The target is the PsbP C-terminal domain-containing protein from Myxococcales bacterium.

Target sequence: MFRPQHLLAPIALVATLSACAHTATVGAFAVDVPKGWEHEAEDADSLGVGTKHAEWTFMLMAFTDAEIEVDKSLDAVGREAAAELTKDDGDAEGSEGDDVSMEFDDPKEWSSAGGLRGVVMDGRMGDAQLSVQLKLMIVVSGSNYLLAFGFRSPDAGPKHDAAMQAMLDSIRLATP

Starting binder: MRRFRRRFRRRFRLGGRRFELVVDLLPYPSSFRFEVERDGDTVRVTLYFGPYSFRFTLEYEER

Here is the predicted structure of the unmutated complex.
Amino acid sequence: MFRPQHLLAPIALVATLSACAHTATVGAFAVDVPKGWEHEAEDADSLGVGTKHAEWTFMLMAFTDAEIEVDKSLDAVGREAAAELTKDDGDAEGSEGDDVSMEFDDPKEWSSAGGLRGVVMDGRMGDAQLSVQLKLMIVVSGSNYLLAFGFRSPDAGPKHDAAMQAMLDSIRLATP
Amino acid sequence: MRRFRRRFRRRFRLGGRRFELVVDLLPYPSSFRFEVERDGDTVRVTLYFGPYSFRFTLEYEER
């Protein structure tokens, strides 16, 4: 009989299903999680959110820059990240994958009602058998970055799209 | 080869930091799960979502 390990991570209730809208803090930022979405924050700088049937799933990560990136436009920030994500360089190091691609549309500028600025890129990843729609959002405020990386299942209908967009549009600097 | 894992890897920079994204297509269904692991200066964030059995791992250095 296998004894429960004292090393077992306390992962019980890793995800919380919200009956009401919930405001989460992610580093210097705040975001409103839609009613009924699962959410989990294991530390102050990250948040996972998703719909019950994975119609939409996001990871949000906050961090401060490691060096000042002066004079770089949000469009350039978006284009450079997308270009690097599009390059297939990970498979050369002991590839276990097939011809999986990742592609992004041109960046679109985003702003909040409070004047917070960011860039959003829609994209897709997958192969001939399965394709997942992507949404990559980068918000920059001073040295603070928020990276939101979203995944839409191929079978998802549109019912969560408005709530997803409202969640992204709720992103703001957290109240001190 | 019915249980083959499919995995691909991408590297990118943001805010002067280097990120690595690993995407796994798991051979079994998963539920929503979100994990953060810290190992020295390395932060590894993992998101599981089904029914497509995807695992997304984002890794970067804090310093």

Every structure and binding effect here is computed, not measured.

The binder's L14 rests against the target's F63, I138, Y145 and L147, and its F34 against E40, S46, L47, G48 and M59. Does L14->F + F34->Y strengthen binding?

Prediction: No, binding gets far weaker, and no reliable pose emerges. Either enlarged side chain may crowd its site. The starting design remains the running best.

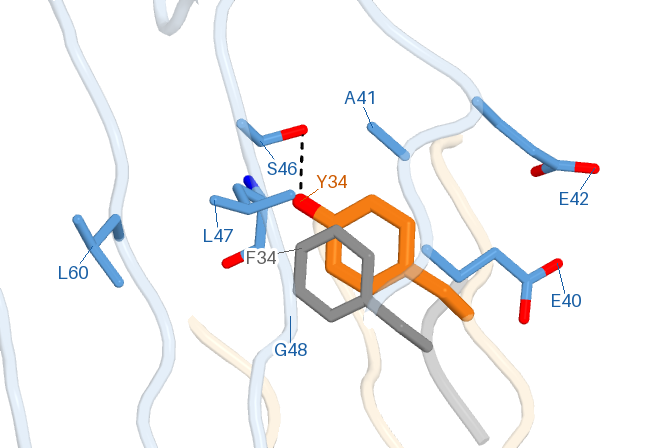
F34->Y, with the old side chain gray, the new one orange, and target residues including E40, S46 and G48 blue. Here and below, any dashes link polar atoms that lie close in one sampled model; some don't hold up in repeat predictions, and the text doesn't count them.

On the binder's first strand, F12 contacts the target's E84, L85 and L147. Which way does F12->G shift affinity?

Prediction: Sharply downward, with no dependable pose. Glycine probably leaves a hydrophobic gap and loosens the strand.

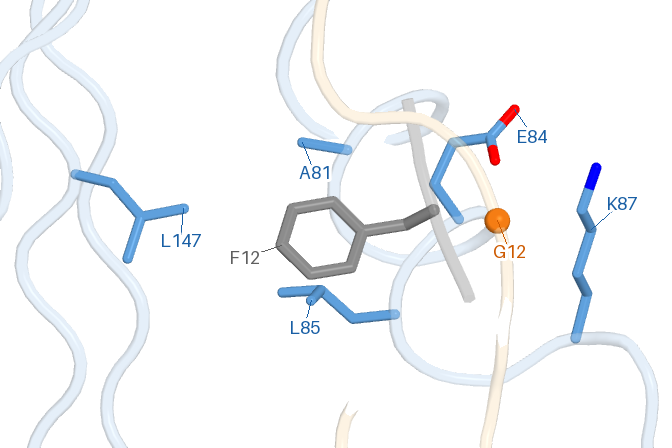
F12->G beside the target's E84, L85 and L147.

The binder's R11 forms a salt bridge with the target's E93. Is R11->F worth pursuing?

Prediction: No, it binds worse. The ring only grazes the target's E84 and D91, and likely suits these acidic surroundings less than a positive charge does.

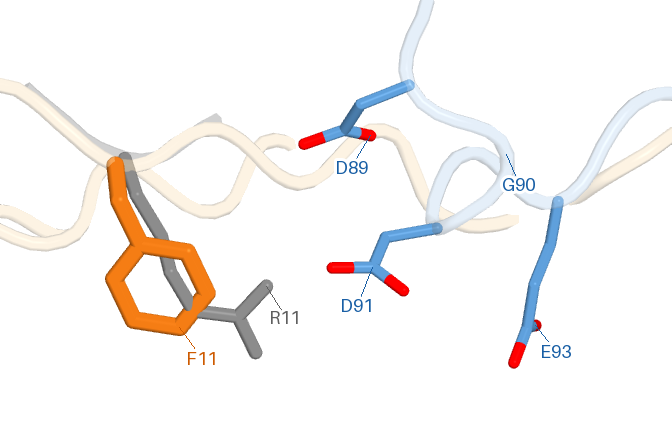
R11->F near the target's D91 and E93.

The binder's R6 pairs with the target's D98 and D127, while L14 occupies the hydrophobic patch around the target's I138. Does R6->V + L14->F strengthen binding?

Prediction: No, binding weakens greatly, and the pose is uncertain. L14->F is suspect after appearing in both large paired losses, though valine also cannot keep the salt bridges.

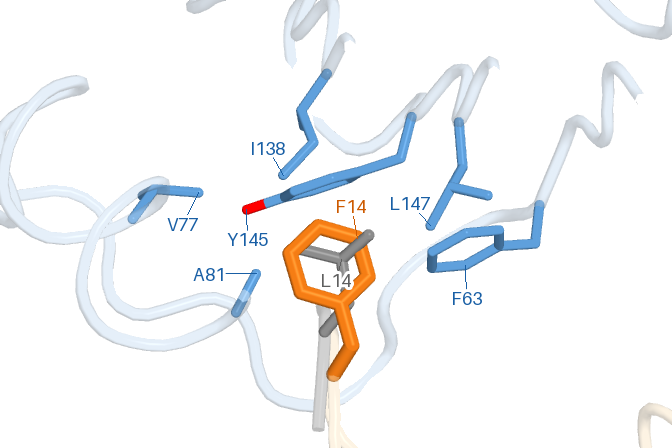
L14->F among the target's F63, I138, Y145 and L147.

The binder's S31, in a loop, has no lasting target contact, and its F56 touches the target's M59 and F151. In which direction does S31->G + F56->V move affinity?

Prediction: Upward, and this variant becomes the running best. G31 makes no lasting contact either, V56 keeps only F151, and the binder's E62 nears the target's like-charged D45. These contacts do not explain the gain.

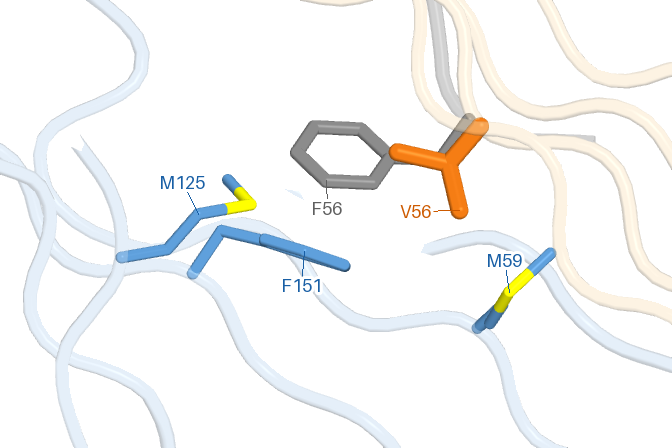
F56->V near the target's M59 and F151.

The binder's F8 lies against the target's V100, M102 and M125, and its F12 against E84 and L85. Is F8->V + F12->Y worth pursuing?

Prediction: No, it binds far worse, without a credible pose. Valine may cover too little hydrophobic surface, or tyrosine's hydroxyl may be awkward to bury.

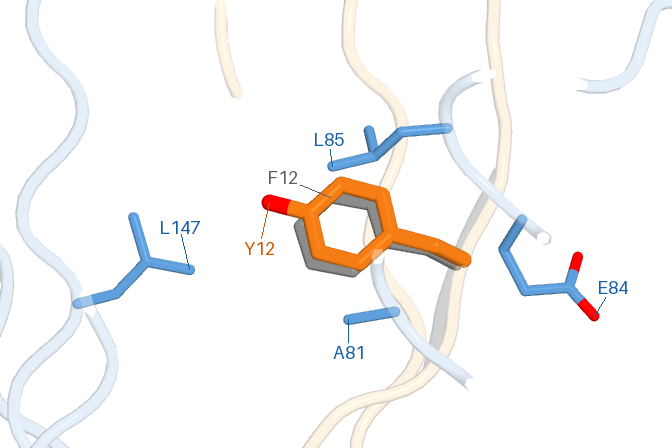
F12->Y beside the target's A81, E84 and L85.

The binder's loop residue G15 shares a backbone hydrogen bond with the target's A66, and its L47 contacts the target's T57 and M59. Does G15->E + L47->G strengthen binding?

Prediction: No, binding gets weaker than in the running best. E15 touches the target's A66, I68 and Y145 and hydrogen-bonds to the backbone of E67 and I68, but G47 hardly reaches M59. The lost leucine packing may outweigh those additions.

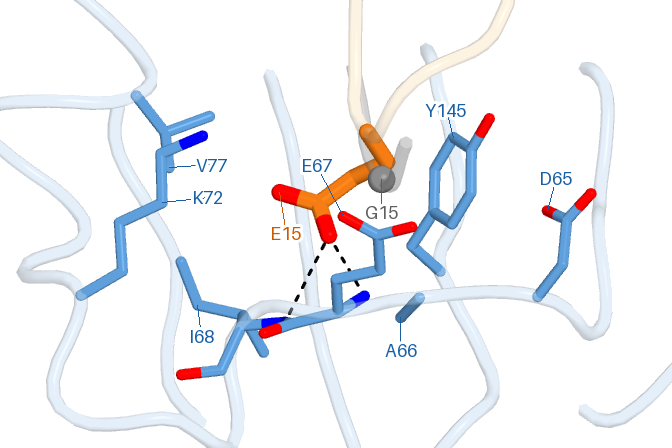
G15->E near the target's A66, E67, I68 and Y145.

On the binder's last strand, L58 meets the target's M59 and M61, and Y60 also meets M61. Which way does L58->M + Y60->Q shift affinity?

Prediction: Downward. M58 moves to the target's F63 and Q60 has no stable contact, so giving up cover on the methionines is a plausible cost.

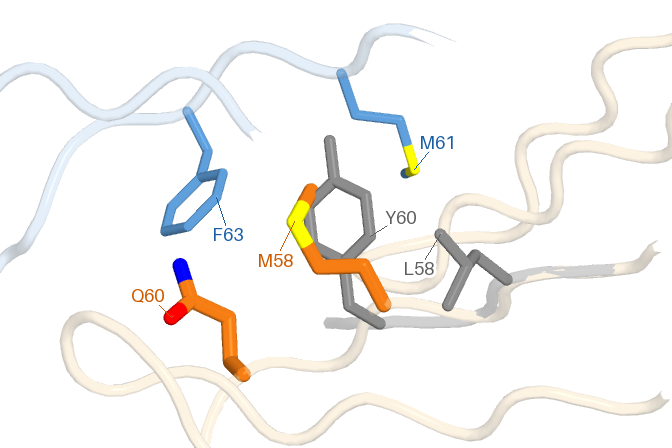
L58->M + Y60->Q near the target's M61 and F63, with the old binder laid onto the new pose.

The binder's loop residue Y52 touches the target's L130 and S153 and hydrogen-bonds to D155, while L58 sits on M59 and M61. Is Y52->P + L58->F worth pursuing?

Prediction: Yes, it binds better, and both edits join the running best. P52 retains only the target's L130, while F58 keeps both methionines and adds L147 and F149. A stiffer loop or wider hydrophobic contact could be responsible.

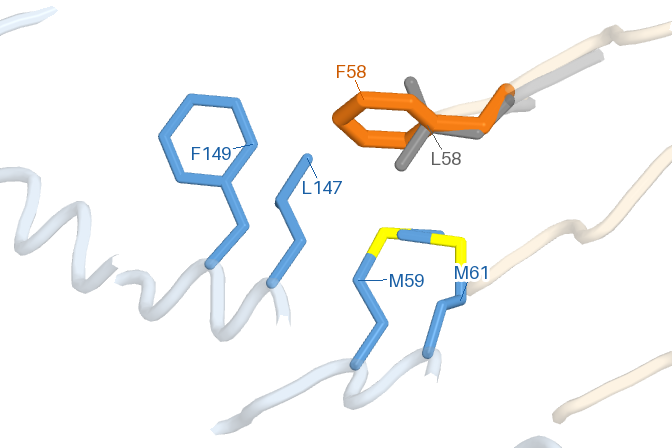
L58->F among the target's M59, M61, L147 and F149.

The binder's F49 leans on the target's T57 and F151. Does F49->A strengthen binding?

Prediction: No, binding stays about the same, so F49 is kept. A49 still touches T57, and the binder's F54 picks up F151, perhaps compensating for the missing ring.

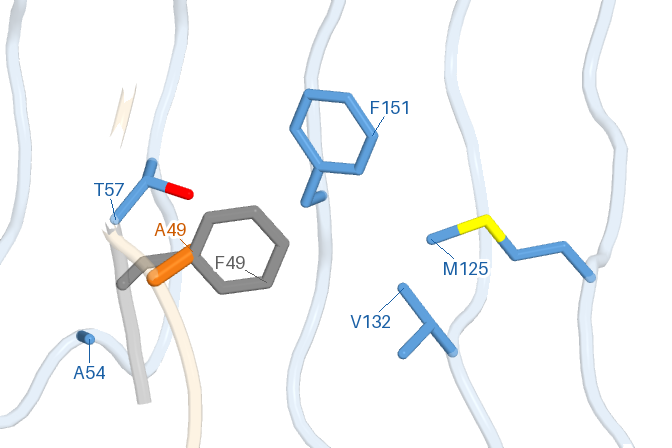
F49->A near the target's T57 and F151.

The binder's R10 touches the target's L85 and K87 and hydrogen-bonds to their backbone, while F58 spans M59, M61, L147 and F149. Where does R10->H + F58->V take affinity?

Prediction: In neither direction, and the running best stands. H10 bonds to the backbone of the target's E84 and K87, and V58 loses only L147, which the binder's F19 takes up. The ring at 58 may be dispensable, unless the edits offset each other.

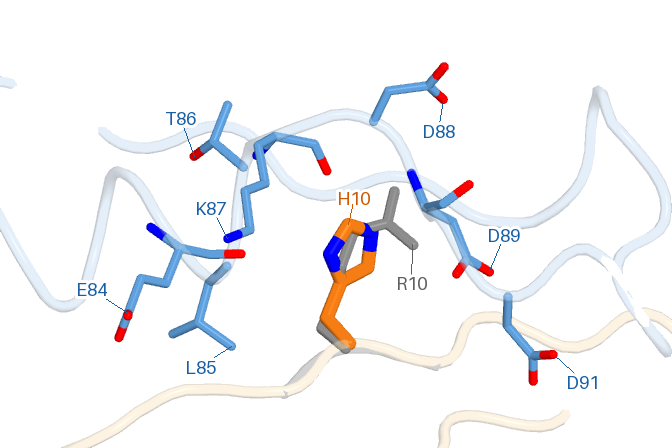
R10->H beside the target's E84, L85, K87 and D88.

On the binder's third strand, F32 lies across the target's E38, E40, G48, V49 and G50. Is F32->W worth pursuing?

Prediction: Yes, it binds better and becomes the running best. W32 adds contacts with the target's H39 and T57, plus hydrogen bonds to E38 and the T51 backbone. The target's glycines probably leave room for a broad ring, and tryptophan offers an NH donor that phenylalanine lacks.

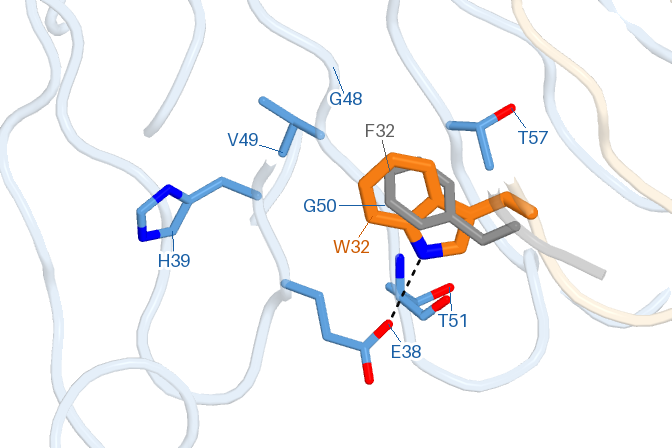
F32->W against the target's E38, G48, G50 and T51.

The binder's G16 only skims the target's E67 and E69, as its E35 does E42. Does G16->R + E35->R strengthen binding?

Prediction: No, binding is about level, and neither edit is kept. R16 brushes the target's A66 and R35 brushes E42. Positive charge seems to add little without salt bridges.

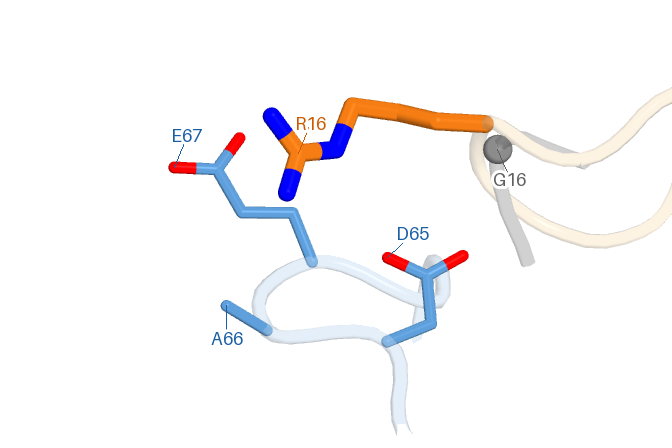
G16->R near the target's D65, A66 and E67.

The binder's R10 bonds to the target's L85 and K87 backbone, and its W32 covers the strands around E38 and G50. Which way does R10->F + W32->Q shift affinity?

Prediction: Steeply downward. The pose moves, F10 touches the target's L85 and D88 without hydrogen bonds, and Q32 makes only glancing contacts. Losing both the broad ring and the hydrogen bonds likely explains the drop.

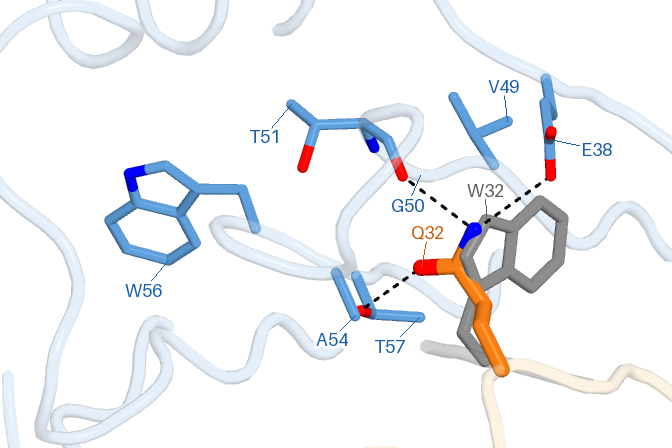
W32->Q near the target's E38, G50, T51 and T57.

The binder's R9 barely reaches the target's D89, while its P52 now nestles against L130, V132 and P154. Is R9->K + P52->V worth pursuing?

Prediction: No, it binds worse. Neither new residue holds a contact, and the binder's W32 loses its hydrogen bonds to the target. Proline may have been keeping the loop in place.

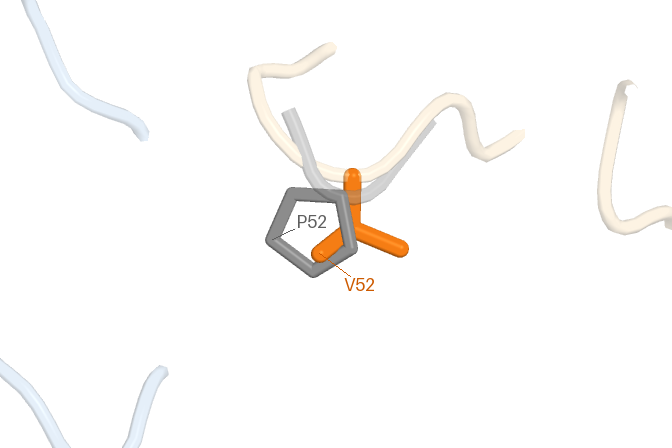
P52->V, with the old binder laid onto the new pose and no target residue close enough to draw.

The binder's L47 contacts the target's T57, M59 and F151, and its F54 contacts M125, G126 and V132. Does L47->R + F54->R strengthen binding?

Prediction: No, binding gets much weaker than in the running best. R47 hydrogen-bonds to T57 but loses M59, and R54 finds no steady partner. Charges probably fit this largely hydrophobic surface poorly.

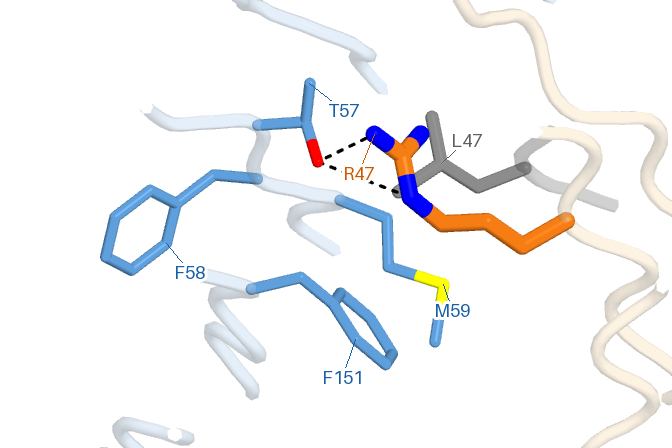
L47->R beside the target's T57, M59 and F151.

The best design overall carries S31->G + F32->W + Y52->P + F56->V + L58->F. It is predicted to bind far better than the start, with a confidently modelled interface.

Final binder: MRRFRRRFRRRFRLGGRRFELVVDLLPYPSGWRFEVERDGDTVRVTLYFGPPSFRVTFEYEER

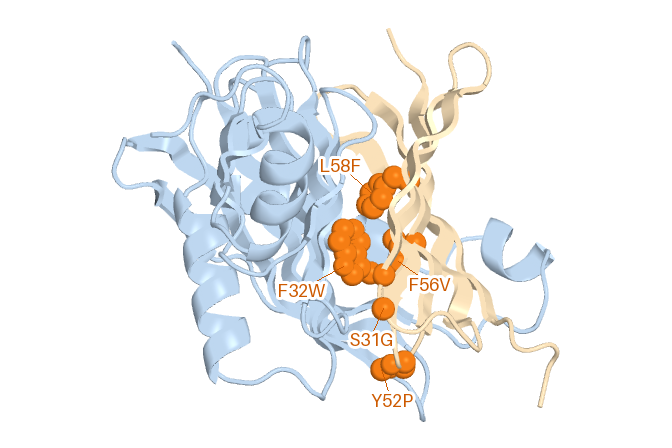
The final complex, with the target pale blue, the binder pale orange and side chains that differ from the start as orange spheres.

What does this target want from a binder? The predictions favor hydrophobic strands laid over its M59, M61, L85, M102, I138, L147 and F151. On the binder, that means keeping F12 and, on evidence from paired edits, F8, L14, F34, L47 and F54. The clearest single gain is tryptophan at 32, which combines packing over the target's G48 and G50 with hydrogen bonding.

Binder G31 with V56, and P52 with F58, are favored as pairs, while positions 49 and 58 appear to tolerate smaller hydrophobic side chains. At the polar edge, the predictions favor arginine over phenylalanine at 11 and are consistent with a hydrogen-bond donor at 10. They argue against stripping key side chains to glycine, enlarging L14 or putting charges on the hydrophobic face, and show no benefit from arginines that merely sit near the target's acidic loops.